# Fitting a minibinder to the sheet edge of an aldehyde-activating protein

The exposed edge of a beta sheet offers backbone hydrogen bonds, but water competes for every one of them. At this site on a bacterial aldehyde-activating protein, a binder also faces a mixed surface of aromatic rings, small hydroxyl groups and acidic side chains.

Target sequence: MAEKITVDGRCHCGSIEVTAQVDPGMVVACHCTDCQMIGGGPYRAVATSDAEDFSITGTPSEYIKVAESGNRRIQAFCGDCGTQLYACDENKQRFNIRTGFLNQSAVLVPKKHIFASSALHWVTDIGDKPCFEKGPGSALCQLKQ

Starting minibinder, 63 residues: MTYEFTVEHEGRTYAVRVEPNGVWKDVYVDPKSKDTRAIWEAVRAWLKERGLLKRKALRFFNR

Predicted complex (target, then binder):
């Protein structure tokens, strides 16, 4: 079956570090409005790890949302720099890890897009707009495929 | 249950203490390691070969 890989990352200020094993074939992009609001962007890319494959150093802050069912959903982030780290249920049996802070983010390519009914219409527009190699005023470039 | 053992990495010996704490296994490593990934792999392997992972995530406290 699909082989797990080891991933690791630090929050932006370095106070929190995650190491985990994930299946790169199970990476998804979630377009739900909670992901848009909490993430401050069009979607959040997620790699999932079972508890026995997950470790953390440092103490994240937690934002807890109580679902209508009474279930508690935890959003973990660094309280010093704001980096989003993962989401989980209160039992912490599975960790939905934000790929953006992982060193392996380039190979953690979303295989599916979920909650696409709330996706922002412009997420497919990148190829239709000017792309700069660096900040505004830098050389134009083309995105790869 | 609390477990104490050592792991070796790149010629250094690290003392490890593992304690259950709710949904976590708390792991204390002394001395502090700069190679967190390698120490995690060693500690996880030690626990796994003894059937002690118990579907819990590890939370590391380096000193």
């Amino acid at each position: 079956m699909a082989e797990k890989i080891t991933v690791d990352g630090r929050c932006h200020c370095g106070s929190i570090e995650v190491t985990a094993q994930v299946d790169p074939g199970m990476v998804v992009a979630c377009h739900c409005t909670d992901c848009q609001m909490i993430g401050g962007g069009p979607y959040r890319a997620v790699a999932t790890s079972d508890a026995e494959d997950f470790s953390i150093t440092g103490t994240p802050s937690e934002y807890i949302k109580v679902a209508e069912s009474g279930n508690r959903r935890i959003q973990a982030f660094c309280g010093d720099c704001g980096t989003q780290l993962y989401a989980c249920d209160e039992n912490k049996q599975r960790f939905n890890i934000r790929t953006g802070f992982l060193n392996q983010s380039a190979v953690l390519v979303p295989k599916k897009h979920i909650f696409a009914s709330s996706a922002l219409h412009w997420v497919t527009d990148i190829g239709d707009k000017p792309c700069f190699e660096k900040g505004p005023g830098s050389a134009l470039c083309q995105l790869k495929q | 249950m609390t477990y104490e053992f050592t792991v070796e990495h790149e010629g250094r010996t690290y003392a490890v203490r593992v304690e259950p704490n709710g949904v976590w296994k708390d792991v204390y490593v002394d001395p502090k390691s700069k190679d967190t990934r390698a120490i995690w792999e060693a500690v996880r392997a030690w626990l796994k070969e003894r059937g002690l992972l118990k579907r819990k995530a590890l939370r590391f406290f380096n000193r």

All structures and binding outcomes here are computed predictions, not measurements. Each candidate in this ranked series is compared with the template, the best design so far, and substitutions always refer to the binder.

## 1. A57V/R59F

In the binder's fourth strand, Ala57 sits against target Ala51, Phe54 and Phe95, while Arg59 rests on target Ile56. Does A57V/R59F gain or lose affinity?

It loses a great deal of predicted affinity, and no reliable binding pose emerges. Valine may crowd the space around alanine, though either substitution could be responsible.

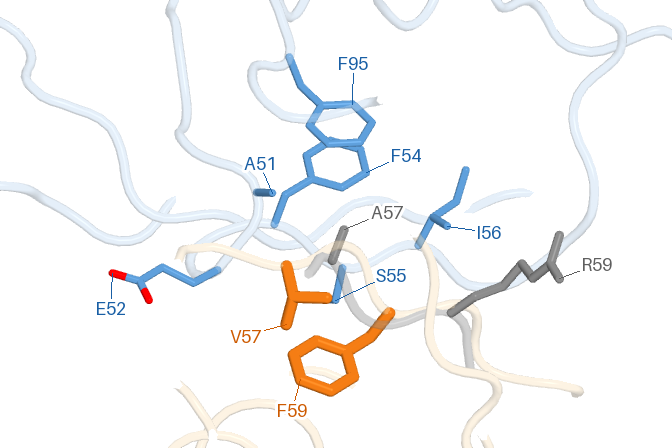
A57V/R59F overlaid on the template's pose, with old side chains gray, new ones orange and target residues, including Phe54, Ile56 and Phe95, blue. Only one of the repeated predictions is pictured each time, with dashes for its possible hydrogen bonds; only those that persist from model to model count as bonds in the text.

## 2. K56H/A57Q/F60Q

Besides Ala57, this candidate changes binder Lys56, a loop residue grazing target Ala51 and Glu52, and binder Phe60, which covers target Ser55 and pairs backbones with target Ile56. What is the net effect?

A large predicted loss, with no convincing placement. Polar glutamines may suit these two nonpolar positions poorly.

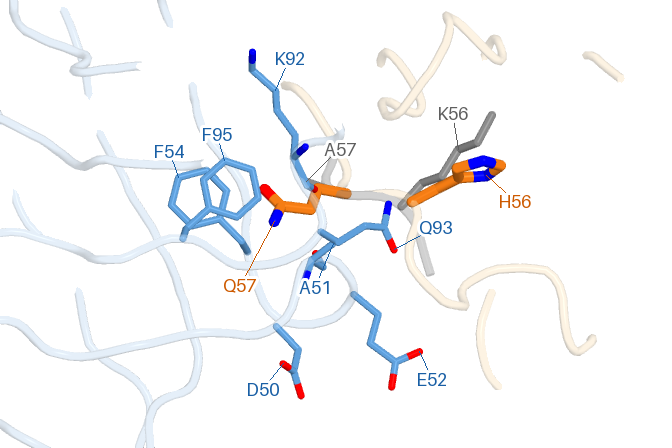
A57Q/K56H overlaid on the template's pose near target Ala51, Glu52, Phe54 and Phe95.

## 3. W40F/E41L

On the binder's helix, Trp40 spans target Thr19, Ala20, Gln21 and Ser55, hydrogen-bonding to the serine. Binder Glu41 just reaches target Thr6. How does W40F/E41L fare?

It fares better in the prediction and becomes the template. Phe40 keeps target Thr19 and Ser55 without the hydrogen bond, and Leu41 brushes target Thr6 and Gln21. A smaller ring may fit more easily, or removing a negative charge may help near an acidic surface.

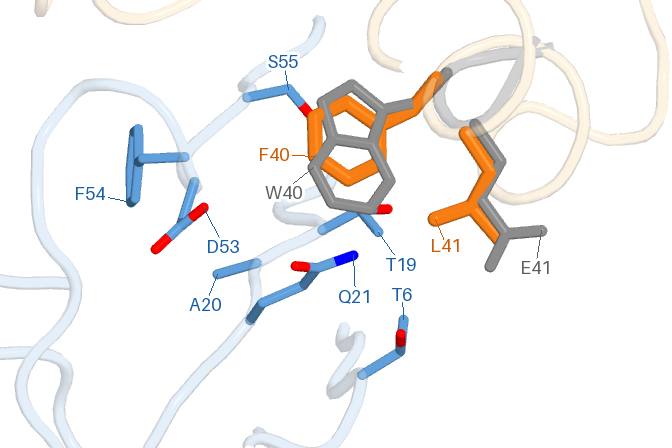
W40F/E41L beside target Thr6, Thr19, Gln21 and Ser55.

## 4. R44K/L58R/R59M

Binder Arg44 reaches from the helix to form a salt bridge with target Asp53 and a hydrogen bond with the target's Glu52 backbone. Binder Leu58 pairs backbones with target Phe54 and Ile56, next to binder Arg59. What does R44K/L58R/R59M do to binding?

It severely impairs predicted binding, leaving the pose uncertain. Lysine keeps the charge but may miss arginine's hydrogen-bond geometry, and the strand substitutions are equally plausible causes.

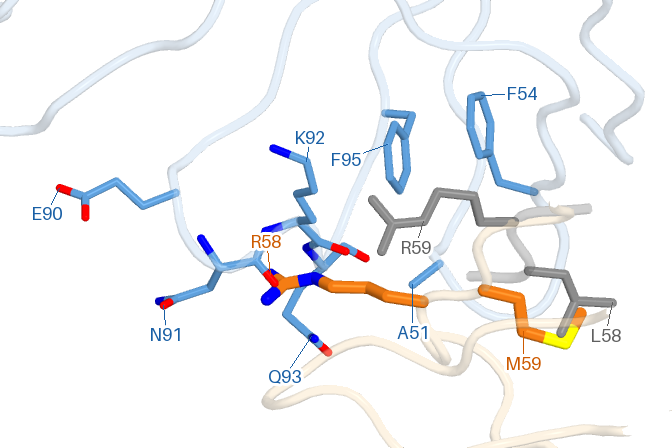
L58R/R59M overlaid on the template's pose, with target Phe54, Lys92 and Phe95.

## 5. W24F/F60V

Trp24, in the binder's third strand, lies against target Phe54, Ile56, Lys92 and Phe95, while binder Phe60 covers target Ser55. Does W24F/F60V bind more tightly?

No, predicted binding is far weaker. Phe24 reaches only target Lys92, and Val60 keeps its backbone bond but leaves target Ser55. Binder Thr36 also loses its packing against target Glu17. The smaller side chains probably bury too little surface.

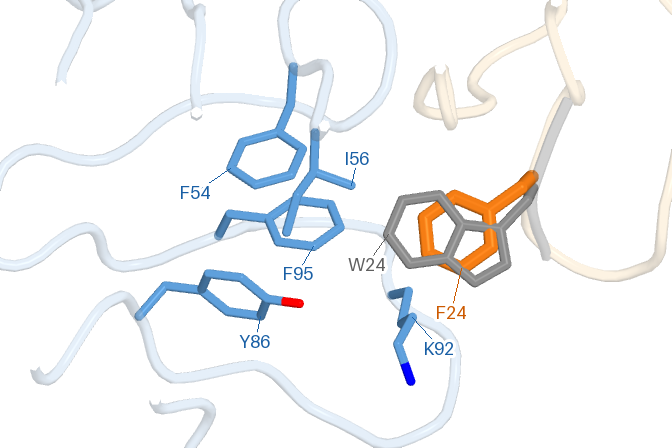
W24F among target Phe54, Ile56, Lys92 and Phe95.

## 6. L53I/L58I

The binder's loop residue Leu53 leans on target Glu52, and its Leu58 side chain on target Ser55. Is L53I/L58I a help, a hindrance or neither?

A major hindrance in the prediction, with no dependable pose. Isoleucine is the same size as leucine, so branching closer to the backbone may be the problem at one or both positions.

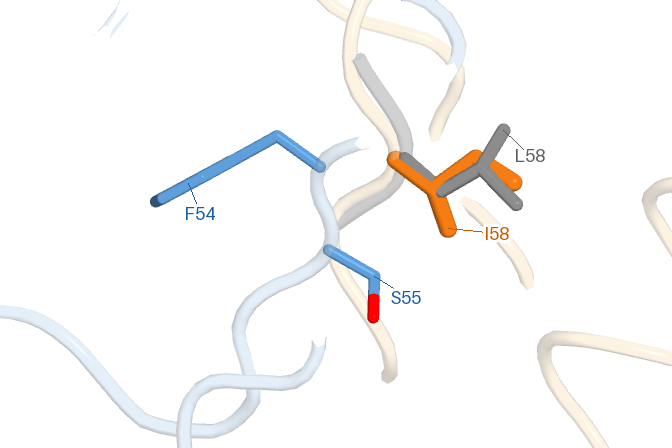
L58I beside target Phe54 and Ser55.

## 7. W24L/T36H

Binder Trp24 covers the hydrophobic patch around target Phe54, while Thr36, on the binder's helix, hydrogen-bonds to target Glu17. Does affinity rise or fall with W24L/T36H?

Predicted affinity falls steeply, and the binder cannot be placed reliably. Losing tryptophan's broad ring is a likely cause, although histidine may contribute.

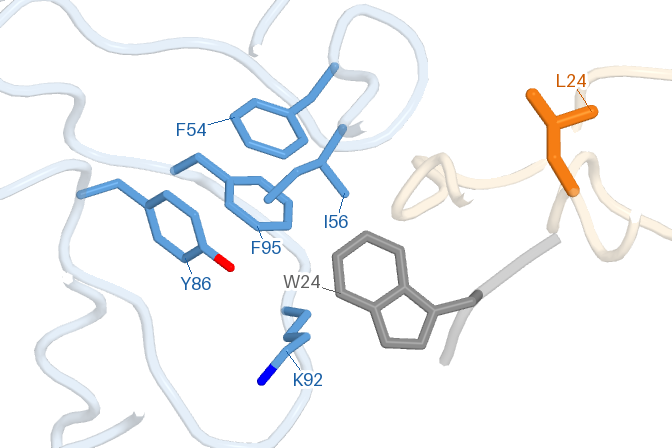
W24L overlaid on the template's pose near target Phe54, Ile56, Lys92 and Phe95.

## 8. R37P/R59Q/F60I

Arg37, on the binder's helix, touches target Thr6 and Thr19 and forms a salt bridge with target Asp8. Binder Arg59 and Phe60 rest on target Ile56 and Ser55, respectively. What is the net result of R37P/R59Q/F60I?

A net gain in predicted binding, so all three are carried forward. Pro37 sits against target Asp8 and Thr19, Gln59 skims target Ile56, and Ile60 preserves the phenylalanine's contacts. Binder Phe40 gains contact with target Phe54, suggesting that a better-seated helix may offset the lost salt bridge.

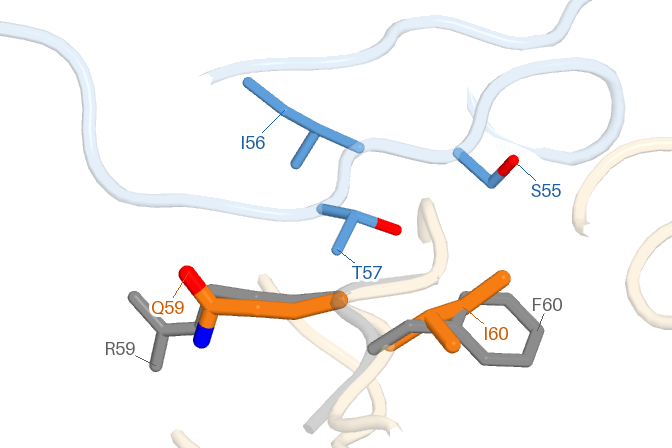
F60I/R59Q along target Ser55, Ile56 and Thr57.

## 9. R44L/Q59I/I60Y

Binder Arg44 holds target Glu52 and Asp53, while binder Gln59 and Ile60 lie along the target strand around Ile56. How does R44L/Q59I/I60Y compare with the template?

It is predicted to fare far worse, without a trustworthy pose. Leucine cannot make arginine's salt bridge, which may explain the loss, but the strand changes too.

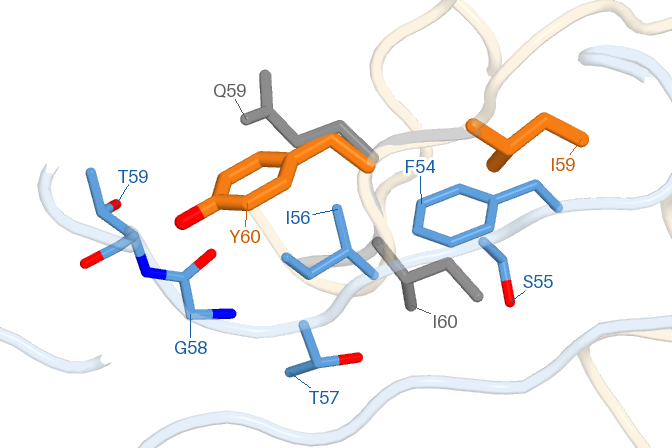
I60Y/Q59I overlaid on the template's pose along target Ser55, Ile56 and Thr57.

## 10. P37R/F40Y/A57P

Binder Pro37 meets target Asp8 and Thr19, Phe40 lies across target Thr19, Ala20 and Asp53 through Ser55, and Ala57 tucks against the target's aromatic patch. How does P37R/F40Y/A57P affect binding?

It impairs modelled binding. Arg37 regains the salt bridge to target Asp8, and Pro57 keeps alanine's contacts. Tyr40 hydrogen-bonds to the target's Asp53 backbone but packs against only target Thr19 and Ser55. Reduced packing, or proline's constraint on the strand, could outweigh the new polar contacts.

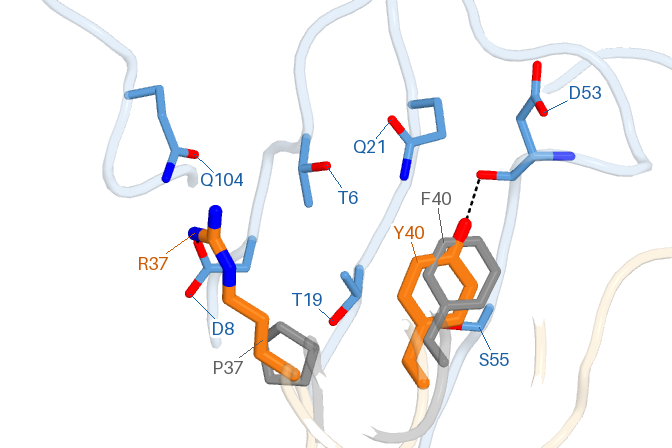
F40Y/P37R near target Asp8, Thr19, Asp53 and Ser55.

## 11. E8T/L58F/I60F

Glu8, in the binder's first strand, has no lasting target contact, while binder Leu58 and Ile60 both touch target Ser55. Does E8T/L58F/I60F tighten binding?

Yes, it is predicted to bind more tightly and becomes the template. Phe58 keeps the backbone pairing and adds packing against target Glu52, and binder Leu41 settles onto target Gln21. The restored Phe60 has the same partners as isoleucine, and Thr8 stays off the interface. Wider coverage by Phe58 is a plausible reason, though it is not tested alone.

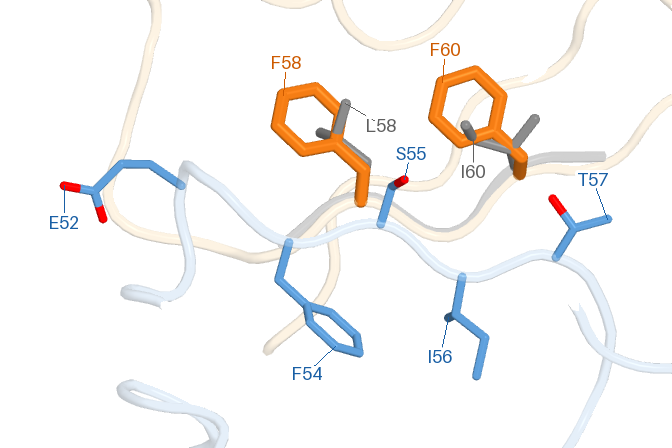
L58F/I60F beside target Glu52, Phe54, Ser55 and Ile56.

## 12. T36I/P37E/A57P

Binder Thr36 bonds to target Glu17, Pro37 rests on target Asp8 and Thr19, and Ala57 faces the target's aromatic patch. Does T36I/P37E/A57P help or hinder?

It hinders predicted binding. Ile36 gives up the hydrogen bond, and Glu37 brings a negative charge near target Asp8. Pro57 retains its neighbors, but several contacts elsewhere disappear, including binder Trp24 against target Phe95. Charge repulsion and strain from proline may both contribute.

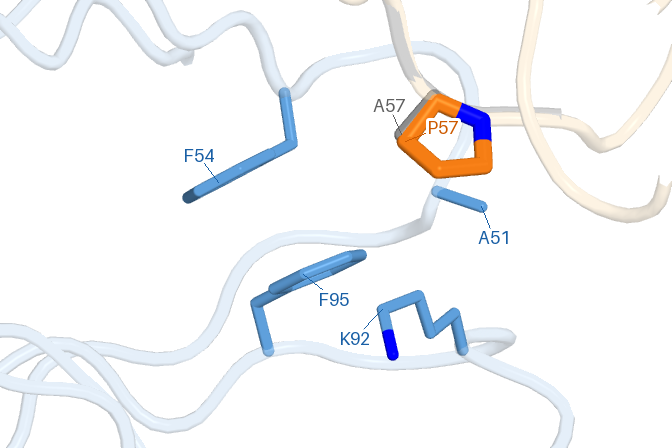
A57P beside target Ala51, Phe54 and Phe95.

## 13. A57Y/F58Y/F60V

Binder Ala57 nestles against target Ala51, Phe54 and Phe95, while binder Phe58 and Phe60 flank target Ser55. Is affinity gained or lost with A57Y/F58Y/F60V?

Much of the predicted affinity is lost, and no clear pose remains. Tyrosine may be too large for position 57, and Val60 also appears in an earlier large loss.

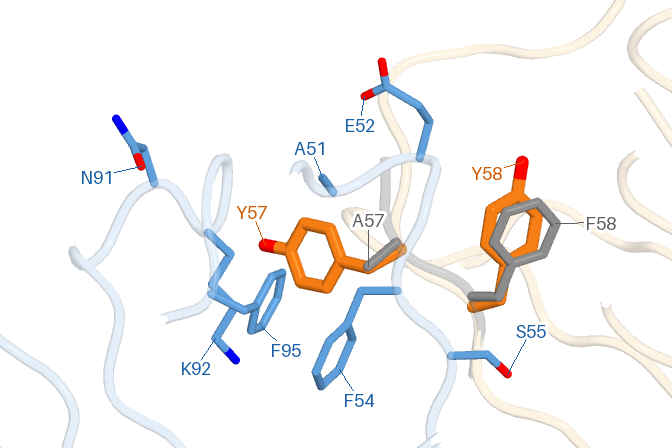
F58Y/A57Y near target Ala51, Glu52, Phe54 and Phe95.

## 14. W24Y/R55H

Binder Trp24 spans the target's hydrophobic patch, and the binder's loop residue Arg55 bonds through its backbone to target Gln93. What does W24Y/R55H do on balance?

It gives a net loss in computed binding. His55 keeps the backbone bond and adds a hydrogen bond to target Glu52. Tyr24 touches and hydrogen-bonds to target Lys92 but leaves target Phe54, Ile56 and Phe95. The polar gains apparently cannot replace that hydrophobic contact.

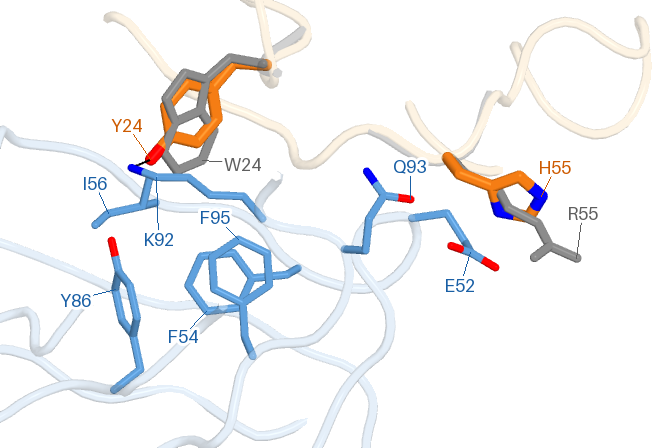
W24Y/R55H with target Glu52, Phe54, Lys92 and Gln93.

## 15. F40L/K54R/R55N

Binder Phe40 covers target Thr19 and Asp53 through Ser55. In the binder's loop, Lys54 grazes target Glu52 and Arg55 bonds to target Gln93. How does F40L/K54R/R55N perform?

Far worse, by prediction. Leu40 retains only target Thr19, Arg54 finds no stable partner, and Asn55 bonds instead to the backbone of target Ala51 and Glu52. Binder Thr36 loses target Glu17, and binder Arg44 trades its salt bridge for other contacts, suggesting that the helix shifts.

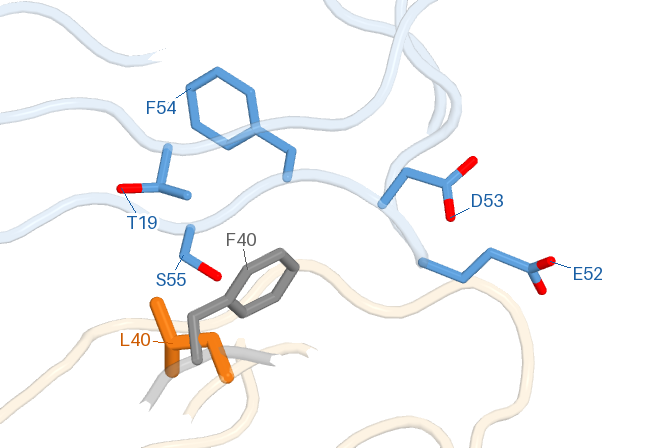
F40L near target Thr19, Asp53, Phe54 and Ser55.

## 16. W24Q/L41S/K56F

Binder Trp24 lies on the hydrophobic patch, Leu41 on target Gln21, and Lys56 lightly against target Ala51 and Glu52. What happens to binding with W24Q/L41S/K56F?

Predicted binding is badly impaired, with no settled pose. Replacing two nonpolar contacts with smaller polar groups probably sacrifices buried surface.

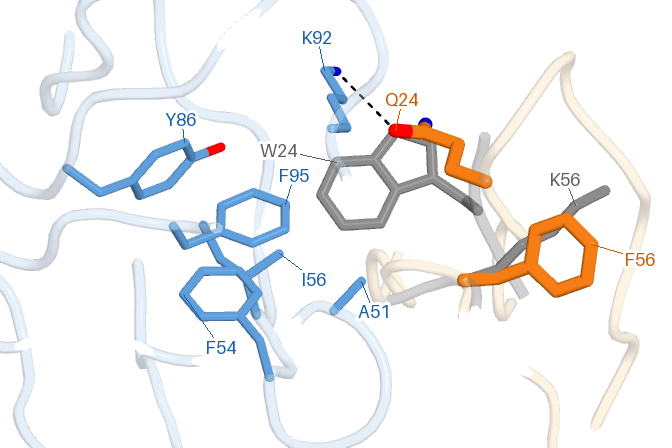
W24Q/K56F near target Ala51, Phe54, Ile56 and Phe95.

## 17. T36I/P37R

Binder Thr36 hydrogen-bonds to target Glu17, and Pro37 touches target Asp8 and Thr19. Does T36I/P37R bind more tightly than the template?

No, predicted binding is essentially unchanged, and the template stays. Ile36 loses the hydrogen bond, while Arg37 forms a salt bridge with target Asp8 and binder Arg55 forms another with target Glu52. Gains and losses may cancel. The comparison also hints that P37E or A57P matters more than T36I in candidate 12.

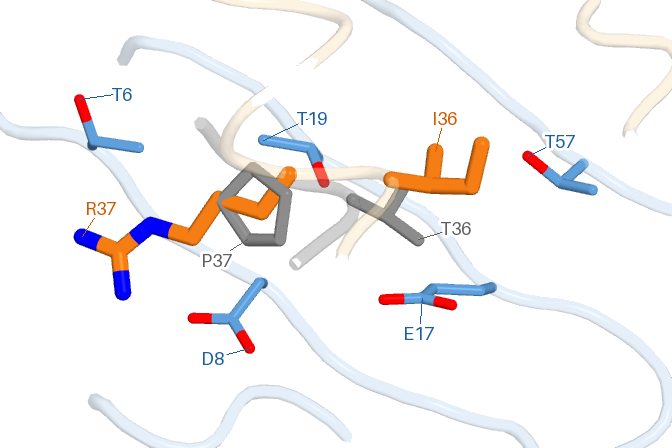
P37R/T36I beside target Asp8, Glu17 and Thr19.

## 18. P37I/F40I/R55K

Binder Pro37 and Phe40 share target Thr19, with the ring extending to the sheet edge, and binder Arg55 bonds to target Gln93. What is the verdict on P37I/F40I/R55K?

A serious hindrance to predicted binding, with no credible placement. Isoleucine, like leucine, may lack the reach needed at position 40, though the other substitutions could contribute.

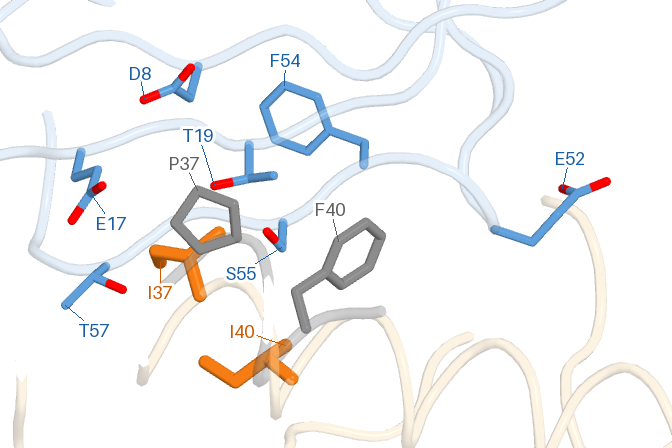
F40I/P37I overlaid on the template's pose near target Asp8, Thr19, Phe54 and Ser55.

## What this target wants from a binder

Candidate 11 is the best overall, with a confidently modelled interface and far better predicted binding than the start. It differs from the start by E8T/R37P/W40F/E41L/L58F/R59Q.

Final sequence: MTYEFTVTHEGRTYAVRVEPNGVWKDVYVDPKSKDTPAIFLAVRAWLKERGLLKRKAFQFFNR

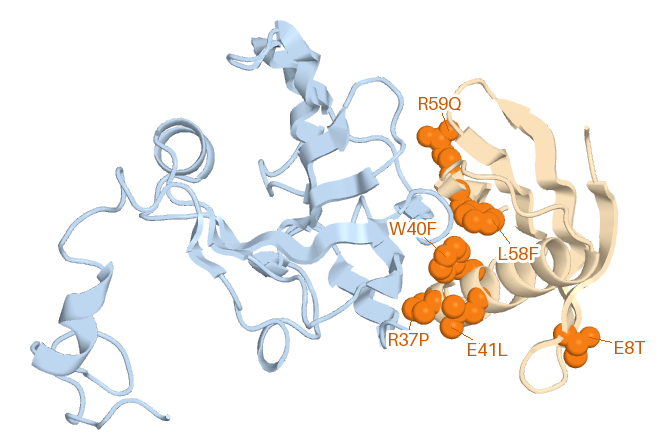
The final complex, with the target pale blue, the binder pale orange and side chains that differ from the start as orange spheres.

The predictions favor a binder strand that pairs its backbone with target Phe54 and Ile56, with binder Phe58 and Phe60 covering target Ser55. Isoleucine also appears tolerable at position 60. The hydrophobic patch around target Phe54 and Phe95 is best served by the binder's broad Trp24 and small Ala57.

On the binder's helix, they favor Phe40 reaching from target Thr19 to the sheet edge, Leu41 against target Gln21, and Arg44 engaging target Glu52 and Asp53. Binder positions 36 and 37 allow more freedom, since threonine with proline ranks about level with isoleucine and arginine.

Every candidate combines substitutions, so warnings about single positions remain inferences. Within that limit, the predictions argue against shrinking binder Trp24, enlarging Ala57, replacing Arg44, removing the ring at position 40, putting valine at 60, or bringing an acidic side chain near target Asp8.